Designing a small binder against a MarR-type protein

The target was an alphaproteobacterial protein containing a MarR-type helix-turn-helix domain. The site spread across helices, strands and loops, mixing charged side chains with nonpolar patches.

This was the target's sequence: MEIVALWQKHAALQYSFASYAARRMKLGLTEIACLEQIQVRGPLTPKEIGQHLNLRSGSVTALIDRLEFKGFVERTRRRDDRRSLRVGLTENAFVAAENDMIPLARTLSQIAGSKSTREREVIETFLSQVNDQLQARCVGKKRSGK

We began with this helical minibinder of 66 residues: MRYWRAKAEAFSSPEAREKMLRVVDAHEDRIDEARENPGRPGAPERVERLLREVEMNYPMTVLNHQ

Computed backbone of the complex, before any changes:
Amino acid sequence: MEIVALWQKHAALQYSFASYAARRMKLGLTEIACLEQIQVRGPLTPKEIGQHLNLRSGSVTALIDRLEFKGFVERTRRRDDRRSLRVGLTENAFVAAENDMIPLARTLSQIAGSKSTREREVIETFLSQVNDQLQARCVGKKRSGK
Amino acid sequence: MRYWRAKAEAFSSPEAREKMLRVVDAHEDRIDEARENPGRPGAPERVERLLREVEMNYPMTVLNHQ
């Protein structure tokens, strides 16, 4: 049963690391979480940002304003739909991520690369199942019946 | 940006492909916006920065999905 204990320690350490990295970037925790969502998924609409961070639209607008003012994100509109707004990472975000975030990502990639194909498949399945459970609980999964 | 679109479409991972296509699409739009405002003093530097951002996104996408 070491897997459950290790996963719980991992979750606590992920929170600590995010707090550490955010302070070094002079960001709040929600701001660093936003940058991570955009890094993982690519440019996002404000609606998508709100969905992933569980924030209402007024809070999302303020969050994007702060990140854009600090130089970490930039708003653009799609050429073929001027009402569609995307928020993407700037060069400054990547430069700042080299202090803490990117070195960790490189190390994790090296650790994953040291595993066999079968070992990676098992790990991927476990993490996907855990992610699915977390996602369902964070969005208030609807019970059967209304 | 045709080069980067082809690189994005070559990912076998659907998630990597979708992410990188979002990046390419957004950067084409930002480059078009910069070109539509040529009177701004930093327009050539802005285009260069936007291209560097695509170049920075690609290896991170490879790293995350390899």
């Amino acid at each position: 049963m070491e897997i459950v204990a290790l996963w719980q320690k991992h979750a606590a350490l992920q929170y600590s690391f995010a707090s550490y990295a955010a302070r070094r970037m002079k960001l709040g925790l929600t701001e660093i979480a936003c940058l991570e969502q955009i890094q993982v998924r690519g440019p996002l609409t404000p609606k998508e940002i709100g969905q992933h961070l569980n924030l209402r639209s007024g809070s999302v607008t303020a969050l994007i304003d702060r990140l854009e003012f600090k130089g970490f994100v930039e708003r653009t509109r799609r050429r073929d739909d001027r009402r569609s707004l995307r928020v993407g990472l700037t060069e400054n975000a990547f430069v700042a991520a080299e202090n803490d975030m990117i070195p960790l990502a490189r190390t994790l990639s090296q650790i994953a690369g040291s595993k066999s194909t079968r070992e990676r498949e098992v790990i991927e399945t476990f993490l996907s199942q855990v992610n699915d459970q977390l996602q369902a609980r964070c969005v208030g999964k609807k019970r059967s019946g209304k | 940006m045709r080069y980067w679109r082809a690189k994005a479409e070559a990912f076998s991972s659907p998630e990597a492909r979708e992410k990188m296509l979002r990046v390419v699409d957004a950067h084409e739009d930002r480059i078009d916006e910069a070109r539509e405002n040529p009177g701004r003093p930093g327009a050539p530097e802005r285009v260069e920065r936007l291209l560097r951002e695509v170049e920075m996104n690609y290896p991170m996408t490879v790293l995350n999905h390899q």

Every structure and binding effect we will discuss was inferred by computation, and none was observed in an experiment. In each round, a script made replacements in the baseline, meaning the best binder so far.

Round 1. We first modeled R30K with H65Y, and the pair appeared to enhance binding. On the binder's second helix, K30 kept arginine's salt bridge to target E74 and its contact with T76, though it no longer packed against E74. On the third helix, H65 had lacked a steady partner, whereas Y65 hydrogen-bonded to the backbone of target V40. Tyrosine's longer reach may have helped, but we could not divide the credit. Both replacements entered the baseline.

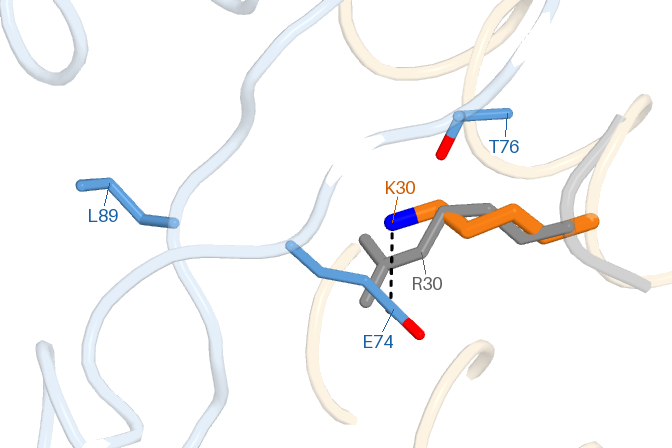
R30K is shown near target E74, T76 and L89, with the old side chain gray, the new one orange and the target's residues blue. Throughout, dashed lines are the polar contacts of just the one model drawn; only those that persist from model to model count as bonds in the text.

Round 2. Against the baseline, E33T with R49E likely lost on binding, by a wide margin. Position 33, on the second helix, gave up only a faint touch of target R82. On the third, R49 had grazed target E91, and E49 now put a negative charge beside that glutamate. Repulsion was a plausible cause, though binder A26 also lost contact with target P43. We kept the baseline.

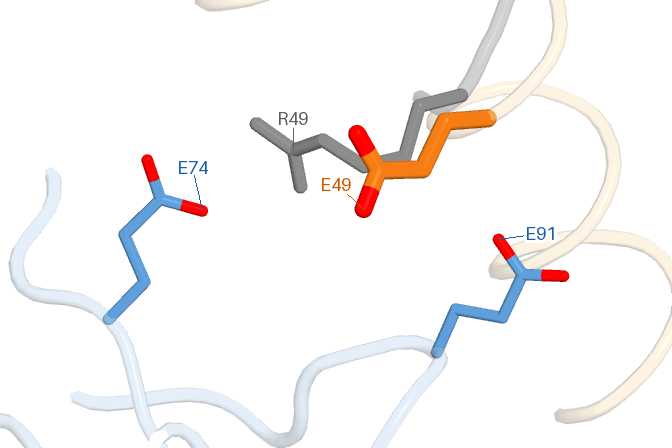
R49E is shown beside target E74 and E91.

Round 3. Next came Y3K with N64L: probably a better binder. Position 3, on the first helix, had no steady target contact before or after. Near the end of the third helix, L64 traded asparagine's hydrogen bond to target Q39 for packing against the same residue. An exposed hydrogen bond competes with water, so perhaps it was cheap to surrender. Both replacements were carried forward.

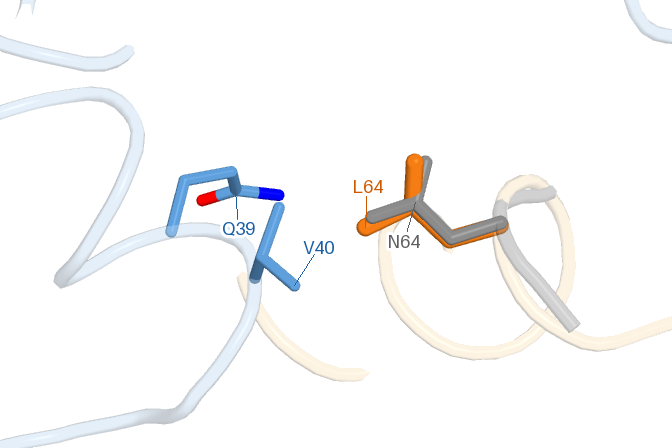
N64L is shown with target Q39 and V40.

Round 4. With A26F and H27L, the predicted interaction was undermined. In the middle of the second helix, A26 had rested on target P43 alone, while F26 also reached E74, T76, R86, V87 and G88. Position 27 had no steady partner either way. Elsewhere, binder E36 lost a salt bridge to target R79, but the contacts did not clearly explain the result. The baseline stood.

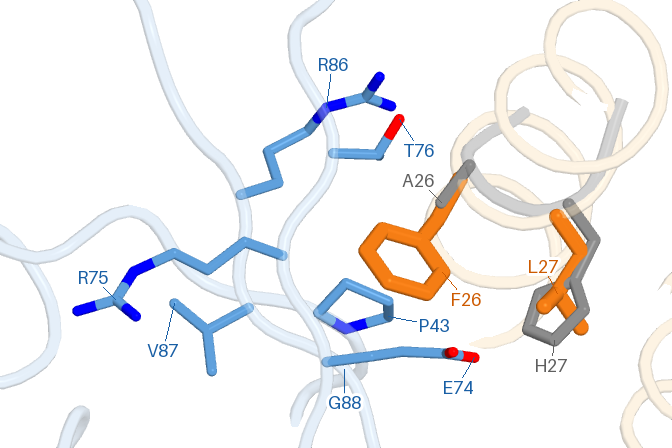
A26F and H27L are shown with target residues including P43, E74, T76 and R86.

Round 5. Predicted affinity after E33Q and E53H was sharply reduced. Binder Q33 settled against target R79. On the third helix, E53 had packed against target T90 and E91 and hydrogen-bonded to the E91 backbone; histidine kept the packing but lost the bond. That bond may have been worth more than relief from the nearby negative charge of target E74. Binder K30 and R46 also lost their salt bridges to E74, and we dropped the pair.

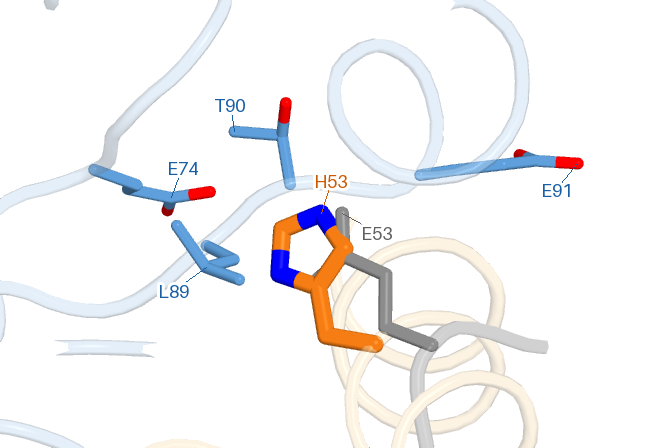
E53H is shown with target E74, L89, T90 and E91.

Round 6. Here we modeled A26E with E53Q, which appeared to impair binding severely. Binder E26 gained a hydrogen bond to target T76 and a salt bridge to R78. Binder Q53, however, left target T90 and E91 and hydrogen-bonded to E74. Losing the backbone bond was again a reasonable suspect, as was the cost of stripping water from the new glutamate. Neither replacement was kept.

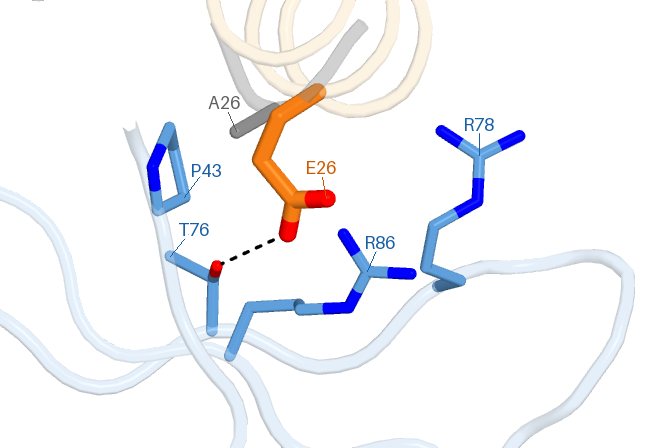
A26E is shown among target P43, T76, R78 and R86.

Round 7. Against the baseline, R22H with L63V likely lost heavily on binding. From the second helix, R22 had hydrogen-bonded to the backbone of target P43 and formed a salt bridge with E48. Histidine, shorter and mostly neutral, merely lay against P43. On the third helix, V63 kept target A105 and R106 but lost S109. Either shortening could have mattered, and the baseline remained.

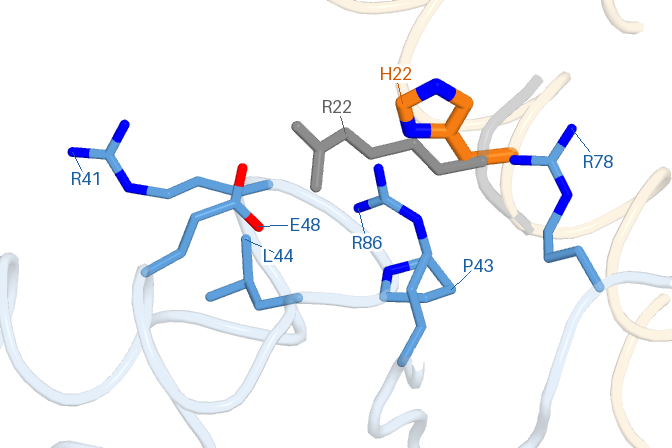
R22H is shown with target residues including P43, E48 and R86.

Round 8. Then came K19R with E33D: probably a neutral change. On the second helix, R19 preserved lysine's hydrogen bond to the backbone of target Q39 and its contact with R41, while exchanging G42 for V40. Binder D33 lost only glancing contacts. Either long, positive side chain seemed able to serve at position 19, and we stayed with the baseline.

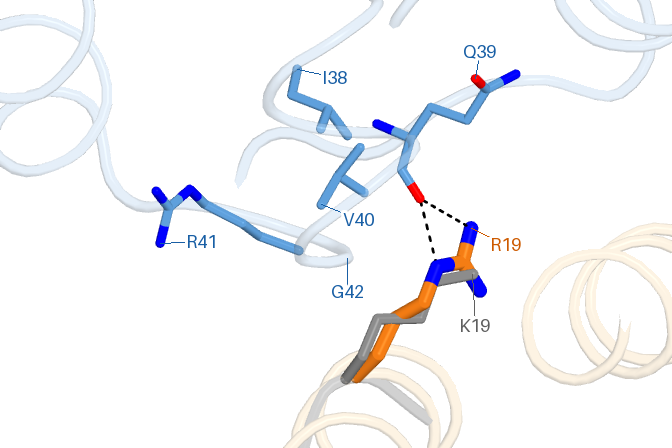
K19R is shown along target I38 through G42.

Round 9. With R22V and Y65M, the modeled interaction was badly undermined. The binder could not be placed reliably on the target, so we had no new contacts to read. Chemically, valine could not reproduce arginine's bonds to target P43 and E48, and methionine lacked a hydroxyl to offer the target's V40 backbone. Either loss might have contributed, and both replacements were discarded.

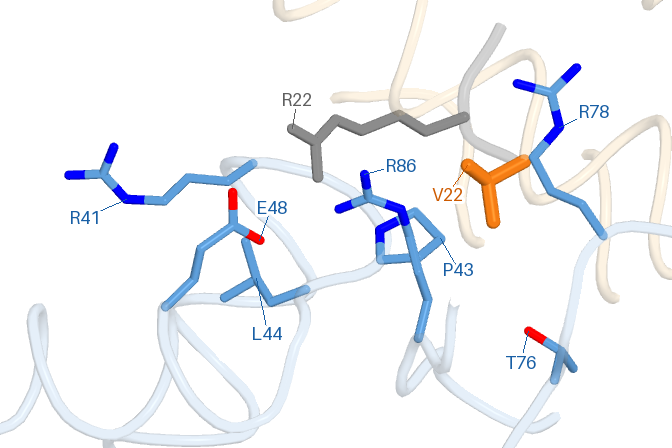
R22V is shown with target residues including R41, P43 and E48.

Round 10. Expected affinity after L63F and Q66N was greatly reduced. Binder F63 touched target A105, R106 and S109, just as leucine had, and the binder's last residue had no steady partner in either form. The contacts left the drop unexplained, although a rigid ring may have fitted that target helix less comfortably. The baseline was unchanged.

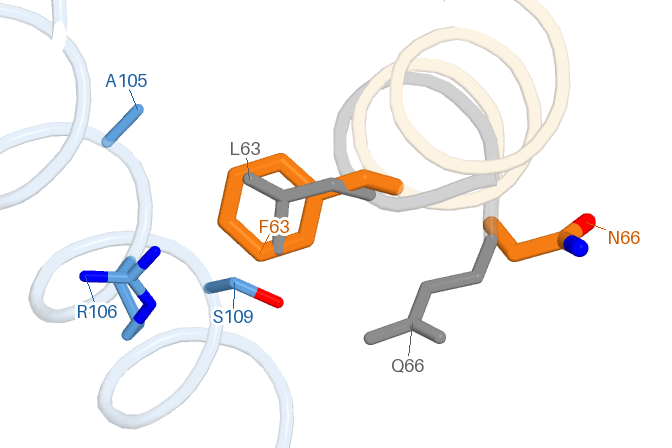
L63F and Q66N are shown with target A105, R106 and S109.

Round 11. We next modeled R46N with M60F, both on the third helix, and they appeared to weaken binding drastically. No trustworthy arrangement of the complex emerged. In the baseline, R46 had formed a salt bridge with target E74, and M60 had nestled against target F94 and I102. Removing the charge or stiffening the flexible methionine into a ring could have been responsible. We kept neither.

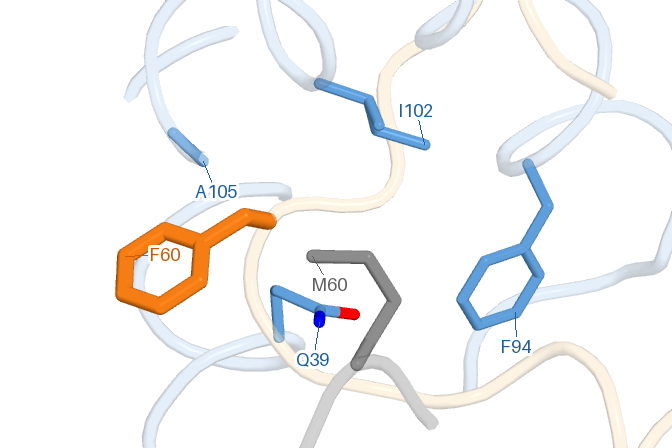
M60F, with the variant laid onto the earlier design's pose, is shown near target Q39, F94, I102 and A105.

Round 12. Against the baseline, A26F with P44A likely won on binding. Binder F26 spread from target P43 across E74, R75, T76, R86, V87 and G88, while position 44, on the third helix, remained without a steady partner. Binder K30 gained a hydrogen bond to the backbone of target R75, and binder R49 took over from R46 in pairing with target E74. Round 4 had put the same ring on the same baseline, so the accompanying replacement evidently mattered. Perhaps H27L had been harmful, or alanine suited the helix better than proline. This pair joined the baseline.

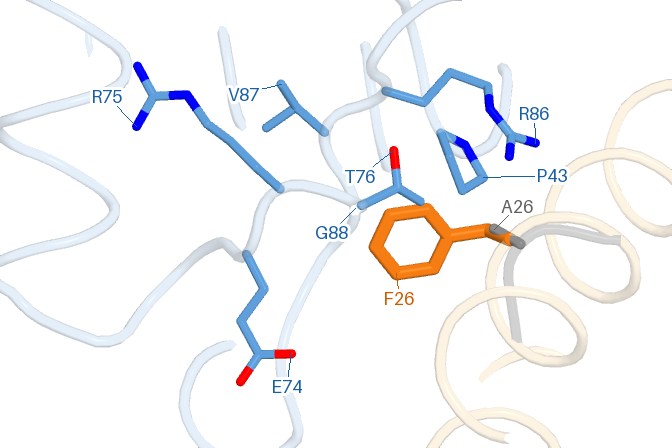
A26F is shown against target P43, E74 through T76, and R86 through G88.

Round 13. With H27Y and K30D, the computed interaction was greatly weakened. Binder Y27 gained a hydrogen bond to the backbone of target L89. Binder D30 hydrogen-bonded to target T76 but lost lysine's bond to the R75 backbone. A short acid plausibly made a poor substitute for a long, positive hydrogen-bond donor near target E74. We set the pair aside.

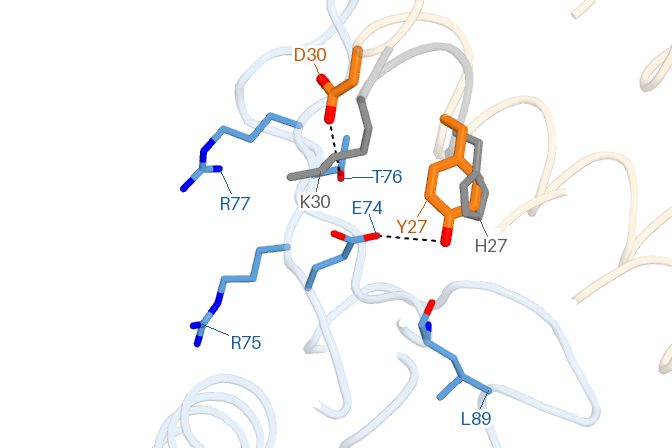
K30D and H27Y are shown with target E74 through R77 and L89.

Round 14. Predicted affinity after E53G and L64H fell steeply. Glycine gave up the packing on target T90 and E91 along with the backbone bond, and it may also have loosened the binder's helix. Position 64 only skimmed the target before and after, though neighboring Y65 lost its bond to target V40. The baseline held.

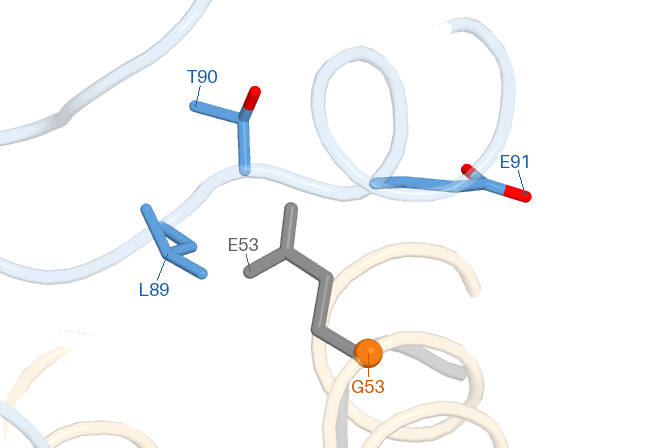
E53G is shown beside target L89, T90 and E91.

Round 15. This time we modeled F26Y with M56F, and they appeared to impair binding. Binder Y26 hydrogen-bonded to the backbone of target E74 but stopped packing against E74, R75 and V87. On the third helix, F56 kept methionine's partners, target E91 and F94, while binder M60 lost F94. The hydroxyl may have shifted the ring at 26, or F56 may have crowded M60. Neither was retained.

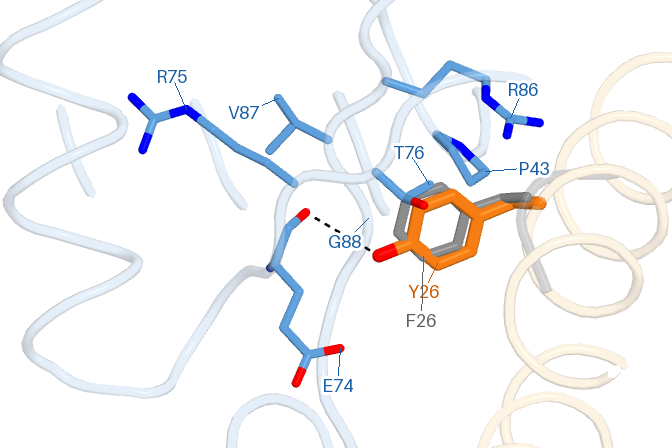
F26Y is shown with target residues including P43, E74, R75 and V87.

Round 16. Against the baseline, R22Y with V23A likely lost on binding, and by a lot. Tyrosine only brushed the surface, without arginine's bonds to target P43 and E48. Next door, alanine scarcely reached target P43, where valine had packed. Both changes plausibly loosened the hold on that loop, and we kept the baseline.

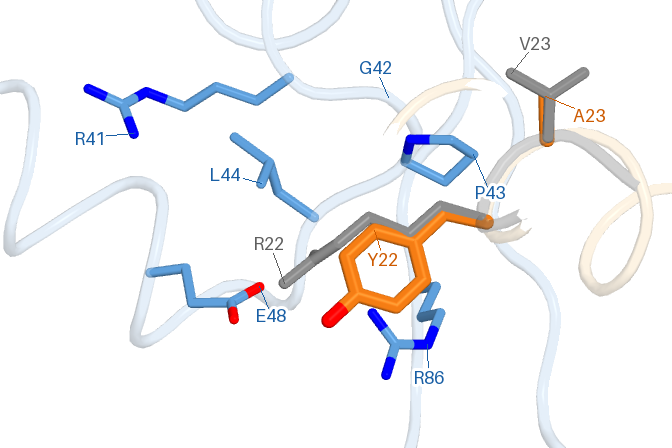
R22Y and V23A are shown with target R41 through L44, E48 and R86.

The best design overall came from round 12. It carried Y3K, A26F, R30K, P44A, N64L and H65Y, and was predicted to bind far better than the start, with a confidently modeled interface.

This was its sequence: MRKWRAKAEAFSSPEAREKMLRVVDFHEDKIDEARENPGRPGAAERVERLLREVEMNYPMTVLLYQ

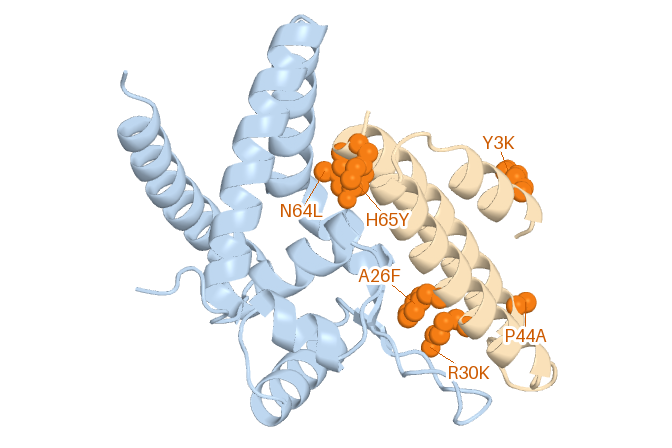
The whole final complex is shown with the target pale blue, the binder pale orange and the side chains that differ from the start as orange spheres.

So what did this target want? Because replacements came in pairs, lessons about single positions remained inferences. On the binder's second helix, the predictions favored a long, positive side chain at 19 for the backbone of target Q39, arginine at 22 for target P43 and E48, and valine at 23 against P43. They favored phenylalanine at 26 across the target's strands, at least alongside binder H27 and A44, and lysine at 30. Binder aspartates at 29 and 32, never varied, met the target's arginine-rich loop.

On the third helix, the predictions favored glutamate at 53 for the backbone of target E91, arginine at 49 for target E74, and flexible methionines at 56 and 60 around target F94. Leucine at 63 lay against a target helix, and tyrosine at 65 reached the backbone of target V40. The predictions went against designs that replaced binder R22 or E53, put acids at 30 or 49, shrank 63, or placed rings at 56, 60 or 63. Added contacts alone did not ensure better predicted binding, particularly when existing hydrogen bonds to the target's backbone were lost.